Design review of a nanobody against a Streptomyces carbohydrate-binding module protein

The target is a Streptomyces protein containing a putative glycosyl hydrolase family 98 carbohydrate-binding module, and this sequence may be one domain of it: MSDLGYDVTGDGTRPEIQLGESSWVWQRYGMSIDGKQYARGVTVHGDSSVTIALNRQCTAYDALAGVDDMTLGLGKVSFSVYADGVRLWHSGTVRGNDPAVPVHVNLTGRRTVRLVVQPHGGLLDRAALADWAESRFTCR

The starting binder is a 120-residue nanobody: ELQLVESGGGLVQAGGSLTVSCAASGRGFSRKILGWSRQAPGKERELVAGISPNGEIFYADTVKGRFTISRDNAKNTLYLQMNSLKPEDTAMYYCAALRVGRDANGKYYWGQGTQVTVSG

Predicted complex (target, then binder):
């Protein structure tokens, strides 16, 4: 996912972040959750939504979801994965200093996926840094 | 174990500049995620800036373009250069460093803070 581009001219053969339908995304090559380092992924805010076009080319999404350590142990959020408007996965409450939560969802036949982070509390949780670490689509 | 002491706070006029420092004693400074948070009276503590061991930097939107975080691994010191200060930047500023290790519970070392007061 950290290697995905924004492609307003997309050819429909690769997963693409939908520019006008997504919150801020920081594509990274290194991040840390609960003191554990991950080689790549994306960082988003604690109140965020990222829409990825799949065009039915993909069968799975895998990630490790957690509050980024640069949030300094602050923040309380939840993570969800939607495909074509249906929630396929939900983390429950995830706090700063919690270990990353494994994500695995079946995307076979899906046109879009939406990665959602929701704050649990006040304004601090909205500004938290949340990670979809080692974020991968398995596609044809 | 890492110990953190902030310094450099004070009273400054709006539009002015100030640098706060965080001196660390102990091991592992260069391999830690470091950052600054702040808390104004009656408000929740908020993230200001963070810096990773490999040099990745994050700024909160409220300070981006005005504040600069940096680390000097030779001196075990974290800095926050604050420019174009506004009264809403008035807060206690806290330095943090990530505790590492599987059984460390991911907790952070925190300093006691240094007060920054910006007068209009």
């Amino acid at each position: 996912m950290s290697d995905l581009g924004y492609d307003v001219t997309g050819d429909g053969t690769r997963p693409e972040i939908q520019l006008g339908e997504s919150s801020w995304v920081w594509q990274r090559y290194g991040m840390s959750i609960d003191g554990k380092q991950y080689a790549r992924g994306v960082t988003v805010h604690g109140d965020s939504s990222v829409t990825i076009a799949l065009n039915r080319q993909c069968t799975a999404y895998d990630a490790l979801a957690g509050v980024d350590d640069m949030t300094l142990g602050l923040g309380k959020v939840s993570f969800s994965v939607y495909a074509d408007g249906v929630r396929l996965w939900h983390s429950g409450t995830v706090r700063g200093n919690d270990p990353a939560v494994p994500v695995h969802v079946n995307l076979t036949g899906r046109r879009t996926v939406r990665l959602v982070v929701q704050p649990h509390g006040g304004l601090l949780d909205r500004a938290a840094l949340a990670d979809w670490a080692e974020s991968r689509f398995t596609c044809r | 174990e890492l110990q953190l002491v902030e310094s450099g706070g004070g009273l400054v006029q709006a539009g002015g500049s100030l640098t706060v420092s965080c001196a660390a004693s102990g091991r592992g400074f260069s391999r830690k995620i470091l950052g600054w948070s702040r808390q104004a009276p009656g408000k929740e503590r908020e993230l200001v800036a963070g810096i990773s061991p490999n040099g990745e930097i994050f700024y909160a939107d409220t300070v981006k373009g005005r504040f600069t975080i940096s680390r000097d691994n030779a001196k075990n010191t974290l800095y926050l250069q604050m420019n174009s200060l506004k009264p809403e930047d008035t807060a206690m500023y806290y330095c943090a460093a990530l505790r590492v290790g599987r059984d460390a519970n991911g907790k952070y070392y925190w300093g006691q803070g240094t007060q920054v007061t910006v007068s209009g």

Numbering runs sequentially along each chain, with no antibody scheme. All structures and binding outcomes here are predictions, with no measured affinities behind them.

The site centers on target Asp69, Met70, Thr71 and Leu72, which meet binder Ile33, Leu47, Ala96, Leu98, Tyr108 and Trp110. From the binder's CDR2, Glu56 rests on target Trp26 and forms a salt bridge with Arg28, while Phe58 lies against target Leu129. Each mutant is made from and compared with the incumbent, the best design so far.

Glutamate in place of Gly50 in CDR2, with isoleucine in place of Gly106 in CDR3, is predicted to destabilize the complex greatly. Gly50 only grazes target Met70, and Gly106 has no lasting contact. The mutant cannot be placed reliably, perhaps because one or both positions need glycine's small size or flexibility.

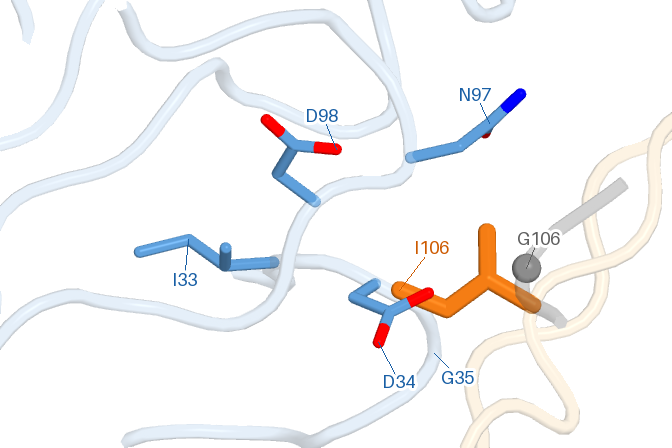
Isoleucine (orange) in place of Gly106 (gray), overlaid on the earlier pose, with target Ile33, Asp34, Gly35 and Asn97 (blue). Each close-up shows one of several predicted models, with close polar atoms joined by dashes; the text counts only contacts that most of the models share.

Isoleucine in place of Leu98 and aspartate in place of Asn105, both in CDR3, are predicted to be harmless but no improvement. Position 98 still meets target Asp69. Binder Val100 gains contact with target Gln37, while Tyr108 loses its hydrogen bond to the target's Asp69 backbone, changes that may cancel. The incumbent stays.

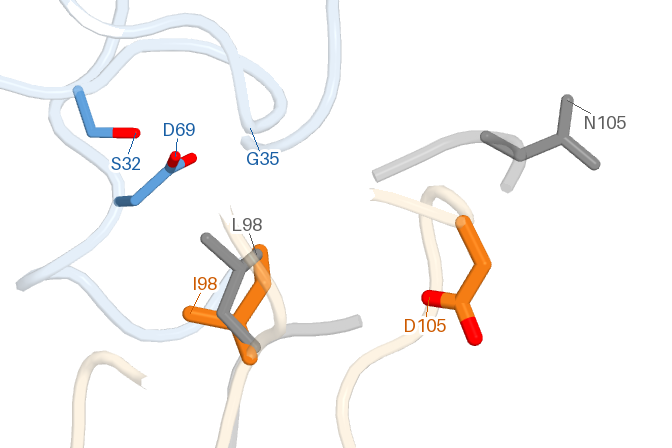
Isoleucine in place of Leu98 and aspartate in place of Asn105, with target Ser32, Gly35 and Asp69.

With methionine in place of Phe58 and asparagine in place of Tyr108, the nanobody is expected to be a much weaker binder. No dependable pose emerges. It gives up one ring against target Leu129 and another spanning Asp69, Leu72, Gly73 and Asn97, and either loss could be responsible.

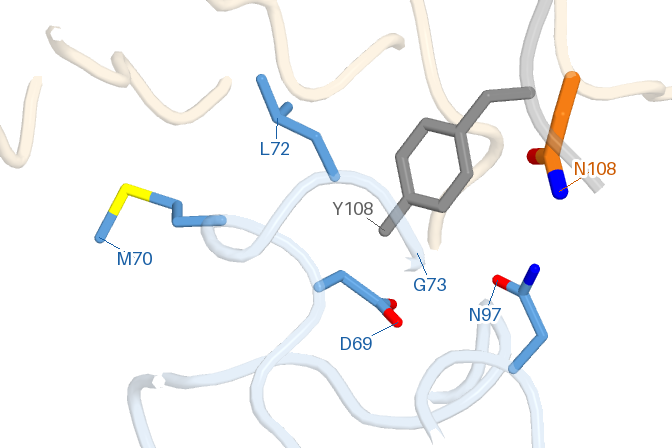
Asparagine in place of Tyr108, overlaid on the earlier pose, with target Asp69, Leu72, Gly73 and Asn97.

Asparagine in place of Lys107 in CDR3 is predicted to be neutral and is not kept. The lysine only brushes target Asn97 and the asparagine finds no steady partner, suggesting that this charge contributes little.

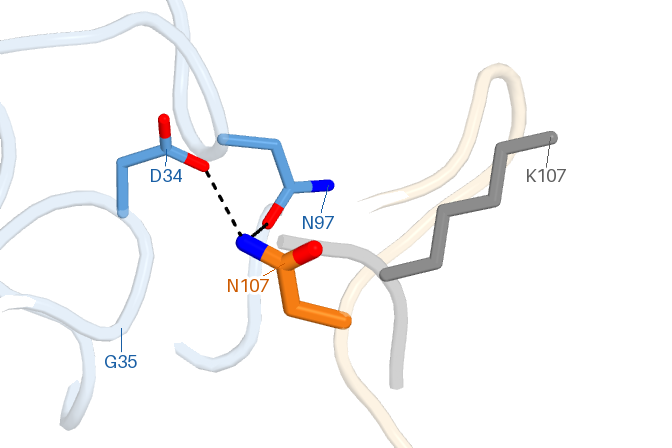
Asparagine in place of Lys107, with target Asp34, Gly35 and Asn97.

Valine in place of Gly50, with phenylalanine in place of Leu98, is predicted to be harmful. The substitutions add bulk beside target Met70 and Asp69, respectively. Crowding is plausible, but the pose is too uncertain to show it.

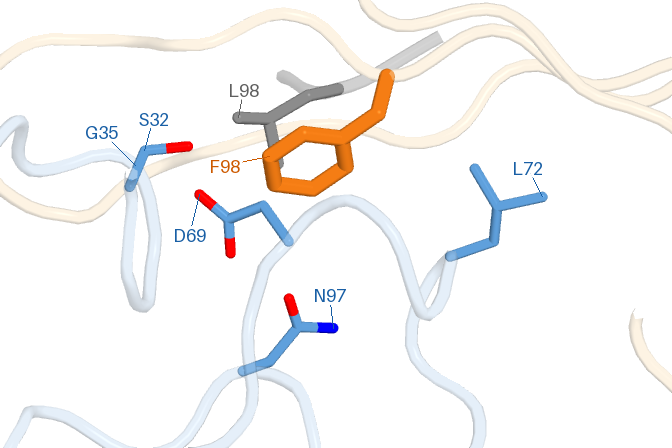
Phenylalanine in place of Leu98, with target Asp69, Leu72 and Asn97.

Serine in place of Asn105 and phenylalanine in place of Tyr108 are predicted to stabilize the complex, and both carry forward. The ring keeps its contacts with target Asp69, Leu72, Gly73 and Asn97, so tyrosine's hydrogen bond appears dispensable. Position 105 shifts its light touch from target Asn97 to Asp34, and binder Val100 reaches target Gly35. Neither substitution can be credited alone.

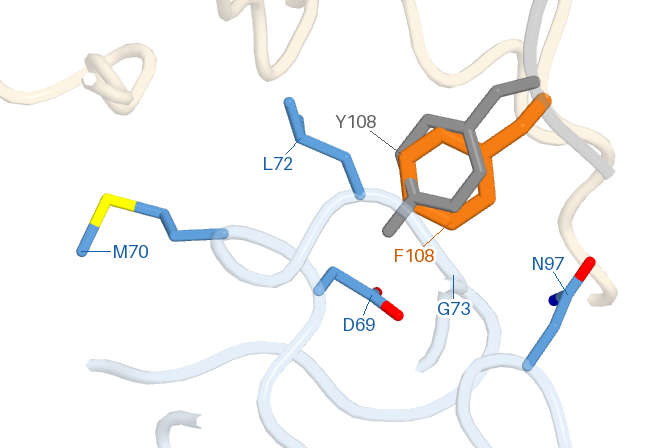
Phenylalanine in place of Tyr108, with target Asp69, Leu72, Gly73 and Asn97.

Leucine in place of Gly106 is predicted to be very harmful. In the incumbent, this glycine's backbone now hydrogen-bonds to the target's Asp34 backbone and to Asn97. The mutant has no reliable pose, probably because a bulky side chain prevents so close an approach, as the earlier isoleucine may have done.

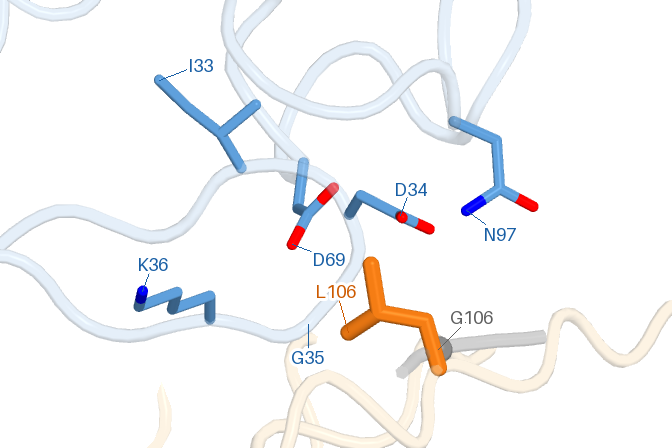
Leucine in place of Gly106, overlaid on the earlier pose, with target Asp34, Gly35 and Asn97.

The mutant with glutamine in place of Ala104 and leucine in place of Phe108 is expected to be a weaker binder. Of the ring's target partners, leucine retains only Leu72, while Gln104 merely skims target Asp34. Binder Arg45 loses target Leu74, and Gly106 loses its bond to Asn97. These losses seem to outweigh new contacts from binder Val100 and Gly101.

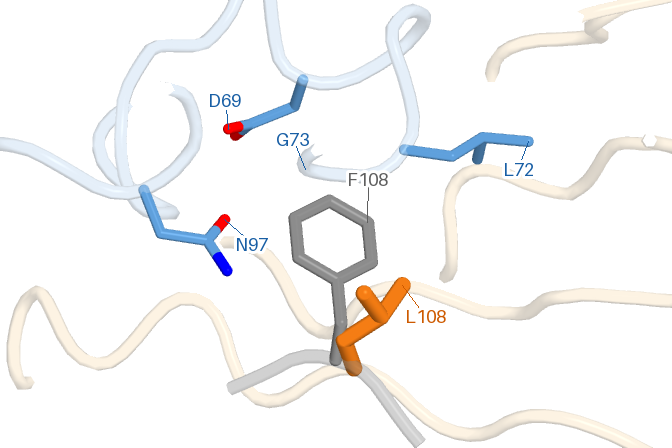
Leucine in place of Phe108, with target Asp69, Leu72, Gly73 and Asn97.

Isoleucine in place of Leu98, this time alone, is predicted to destabilize the complex. It still meets target Asp69, but binder Gly106, Phe108 and Trp110 lose contacts with target Asn97, Asp69 and Leu74, respectively, despite gains at Val100 and Gly101. Branching nearer the backbone may shift CDR3. The earlier neutral result, with different residues at 105 and 108, suggests that the cost depends on context.

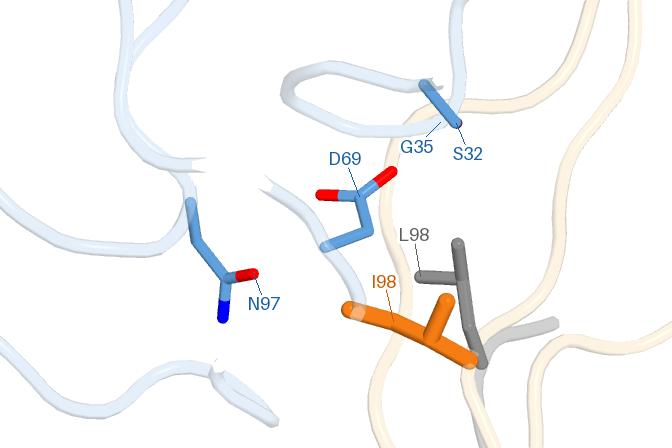
Isoleucine in place of Leu98, with target Ser32, Gly35, Asp69 and Asn97.

Tyrosine in place of Ile33 in CDR1, with phenylalanine in place of Glu56, is predicted to be severely harmful. Tyrosine may crowd target Asp69 and Met70, and phenylalanine cannot keep the salt bridge to target Arg28. With no trustworthy pose, both explanations remain open.

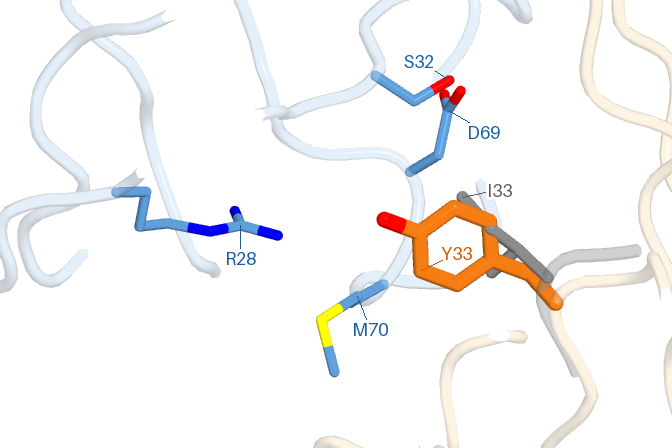
Tyrosine in place of binder Ile33, with target Arg28, Asp69 and Met70.

Arginine in place of Ile33 and histidine in place of Phe108 are expected to make a far weaker binder. Its placement is unresolved. Both put polar groups where nonpolar side chains lie along the target's Asp69 to Gly73 stretch, and any attraction between arginine and Asp69 apparently fails to compensate.

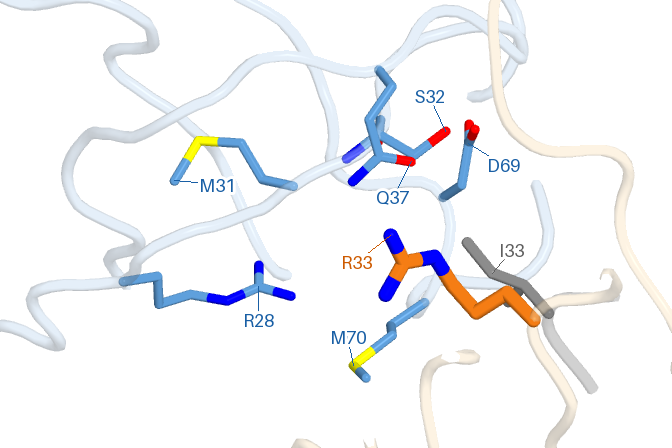
Arginine in place of binder Ile33, with target Arg28, Ser32, Asp69 and Met70.

Tyrosine in place of Phe58 and lysine in place of Leu98 are predicted to be helpful, and this mutant becomes the incumbent. Tyr58 keeps target Leu129, trades Met70 for Trp24 and Trp26, and hydrogen-bonds to His45. Lys98 brings a positive charge to an acidic patch, forming salt bridges with target Asp34 and Asp69 and a hydrogen bond with Asn97. Binder Gly106 and Phe108 let go of Asn97, while Gly101 gains a backbone bond to target Gly35. Either substitution, or both, could supply the benefit.

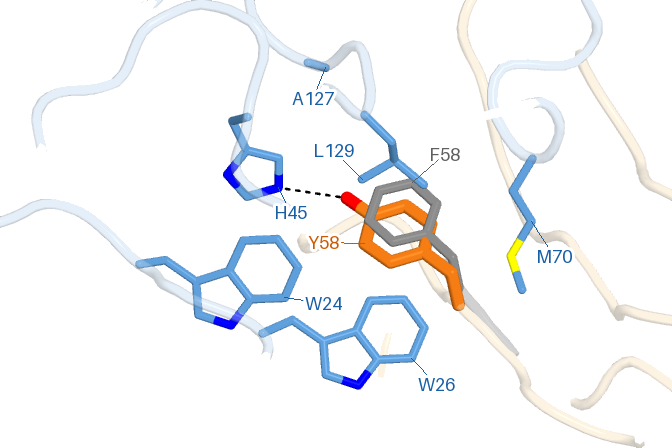
Tyrosine in place of Phe58, with target Trp24, Trp26, His45 and Leu129.

Tryptophan in place of Ala96 and serine in place of Lys107, both in CDR3, are predicted to destabilize the complex severely. No credible pose results. Since position 107 tolerates asparagine, the likelier cause is forcing a large ring into the spot where alanine meets target Leu72.

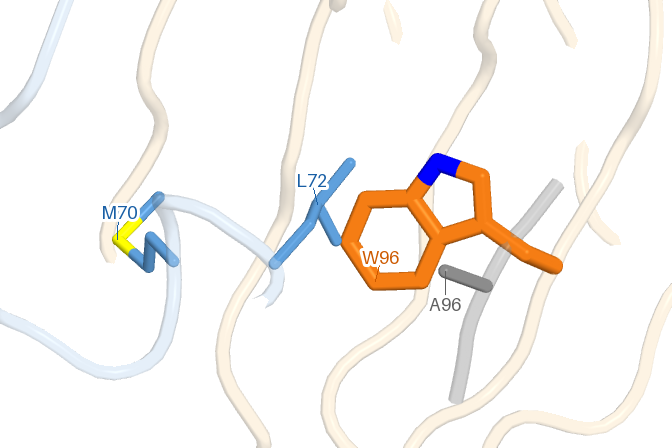
Tryptophan in place of Ala96, with target Met70 and Leu72.

Leucine in place of Ile57, with phenylalanine in place of Tyr58, is predicted to be harmful. Either residue at 57 only grazes target Trp26. Phe58 returns to target Met70 and Leu129, giving up Trp24, Trp26 and the His45 bond. This supports a role for the tyrosine without isolating it.

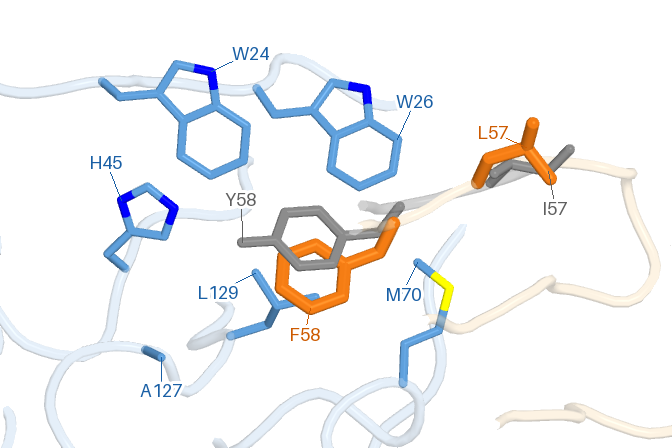
Phenylalanine in place of Tyr58 and leucine in place of Ile57, with target Trp24, Trp26, His45 and Met70.

With valine in place of Ile33, the nanobody is expected to be a stronger binder, and the substitution is kept. Both side chains touch target Asp69 and Met70, so the contacts do not explain the gain. The smaller one may simply fit more easily.

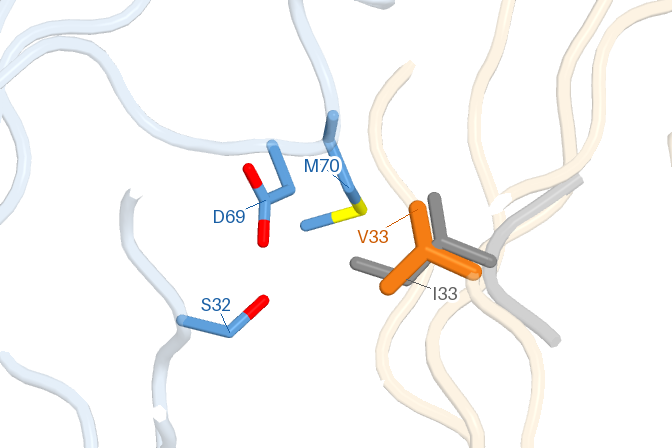
Valine in place of binder Ile33, with target Ser32, Asp69 and Met70.

Asparagine in place of Ser52 in CDR2 is predicted to leave binding about the same and is not adopted. It reaches target Arg28 and Gly30 as well as Met70, apparently too lightly to matter.

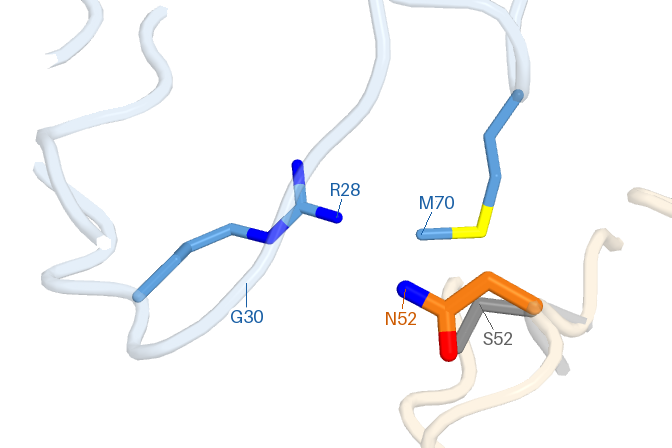
Asparagine in place of Ser52, with target Arg28, Gly30 and Met70.

The best design carries Val33, Tyr58, Lys98, Ser105 and Phe108, and is expected to be a much stronger binder than the start: ELQLVESGGGLVQAGGSLTVSCAASGRGFSRKVLGWSRQAPGKERELVAGISPNGEIYYADTVKGRFTISRDNAKNTLYLQMNSLKPEDTAMYYCAAKRVGRDASGKFYWGQGTQVTVSG

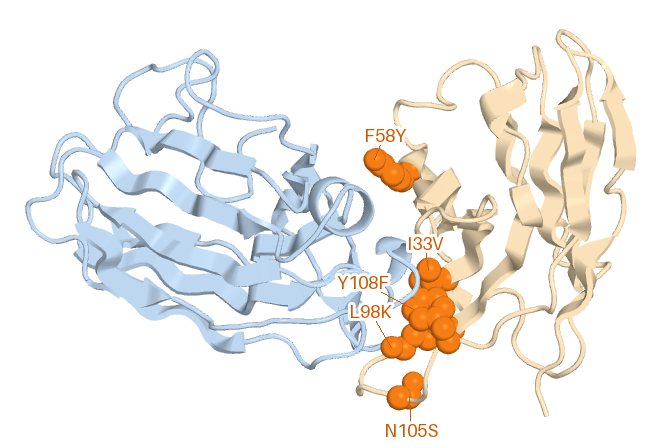
The final complex, with the target pale blue, the binder pale orange and the side chains that differ from the start as orange spheres.

The predictions favor a binder that surrounds target Met70 to Leu74 with well-fitted nonpolar side chains: compact valine at 33, small alanine at 96 and a phenyl ring at 108, supported by framework Leu47 and Trp110, which were never varied. On one flank they favor lysine at 98 between target Asp34 and Asp69, with the CDR3 backbone hydrogen-bonding to target Asp34, Gly35 and Gln37. On the other they favor glutamate at 56 beside target Arg28, and tyrosine at 58 against target Trp24, Trp26, Met70 and Leu129. That tyrosine's bond to His45 is absent from the final model, so its packing is the steadier feature.

The predictions argue against bulk at Gly106 and, on evidence from paired substitutions only, against larger residues at 33, 50 and 96 or leucine and small polar residues at 108. The lightly engaged positions 52 and 107 accept asparagine but show no predicted gain from it.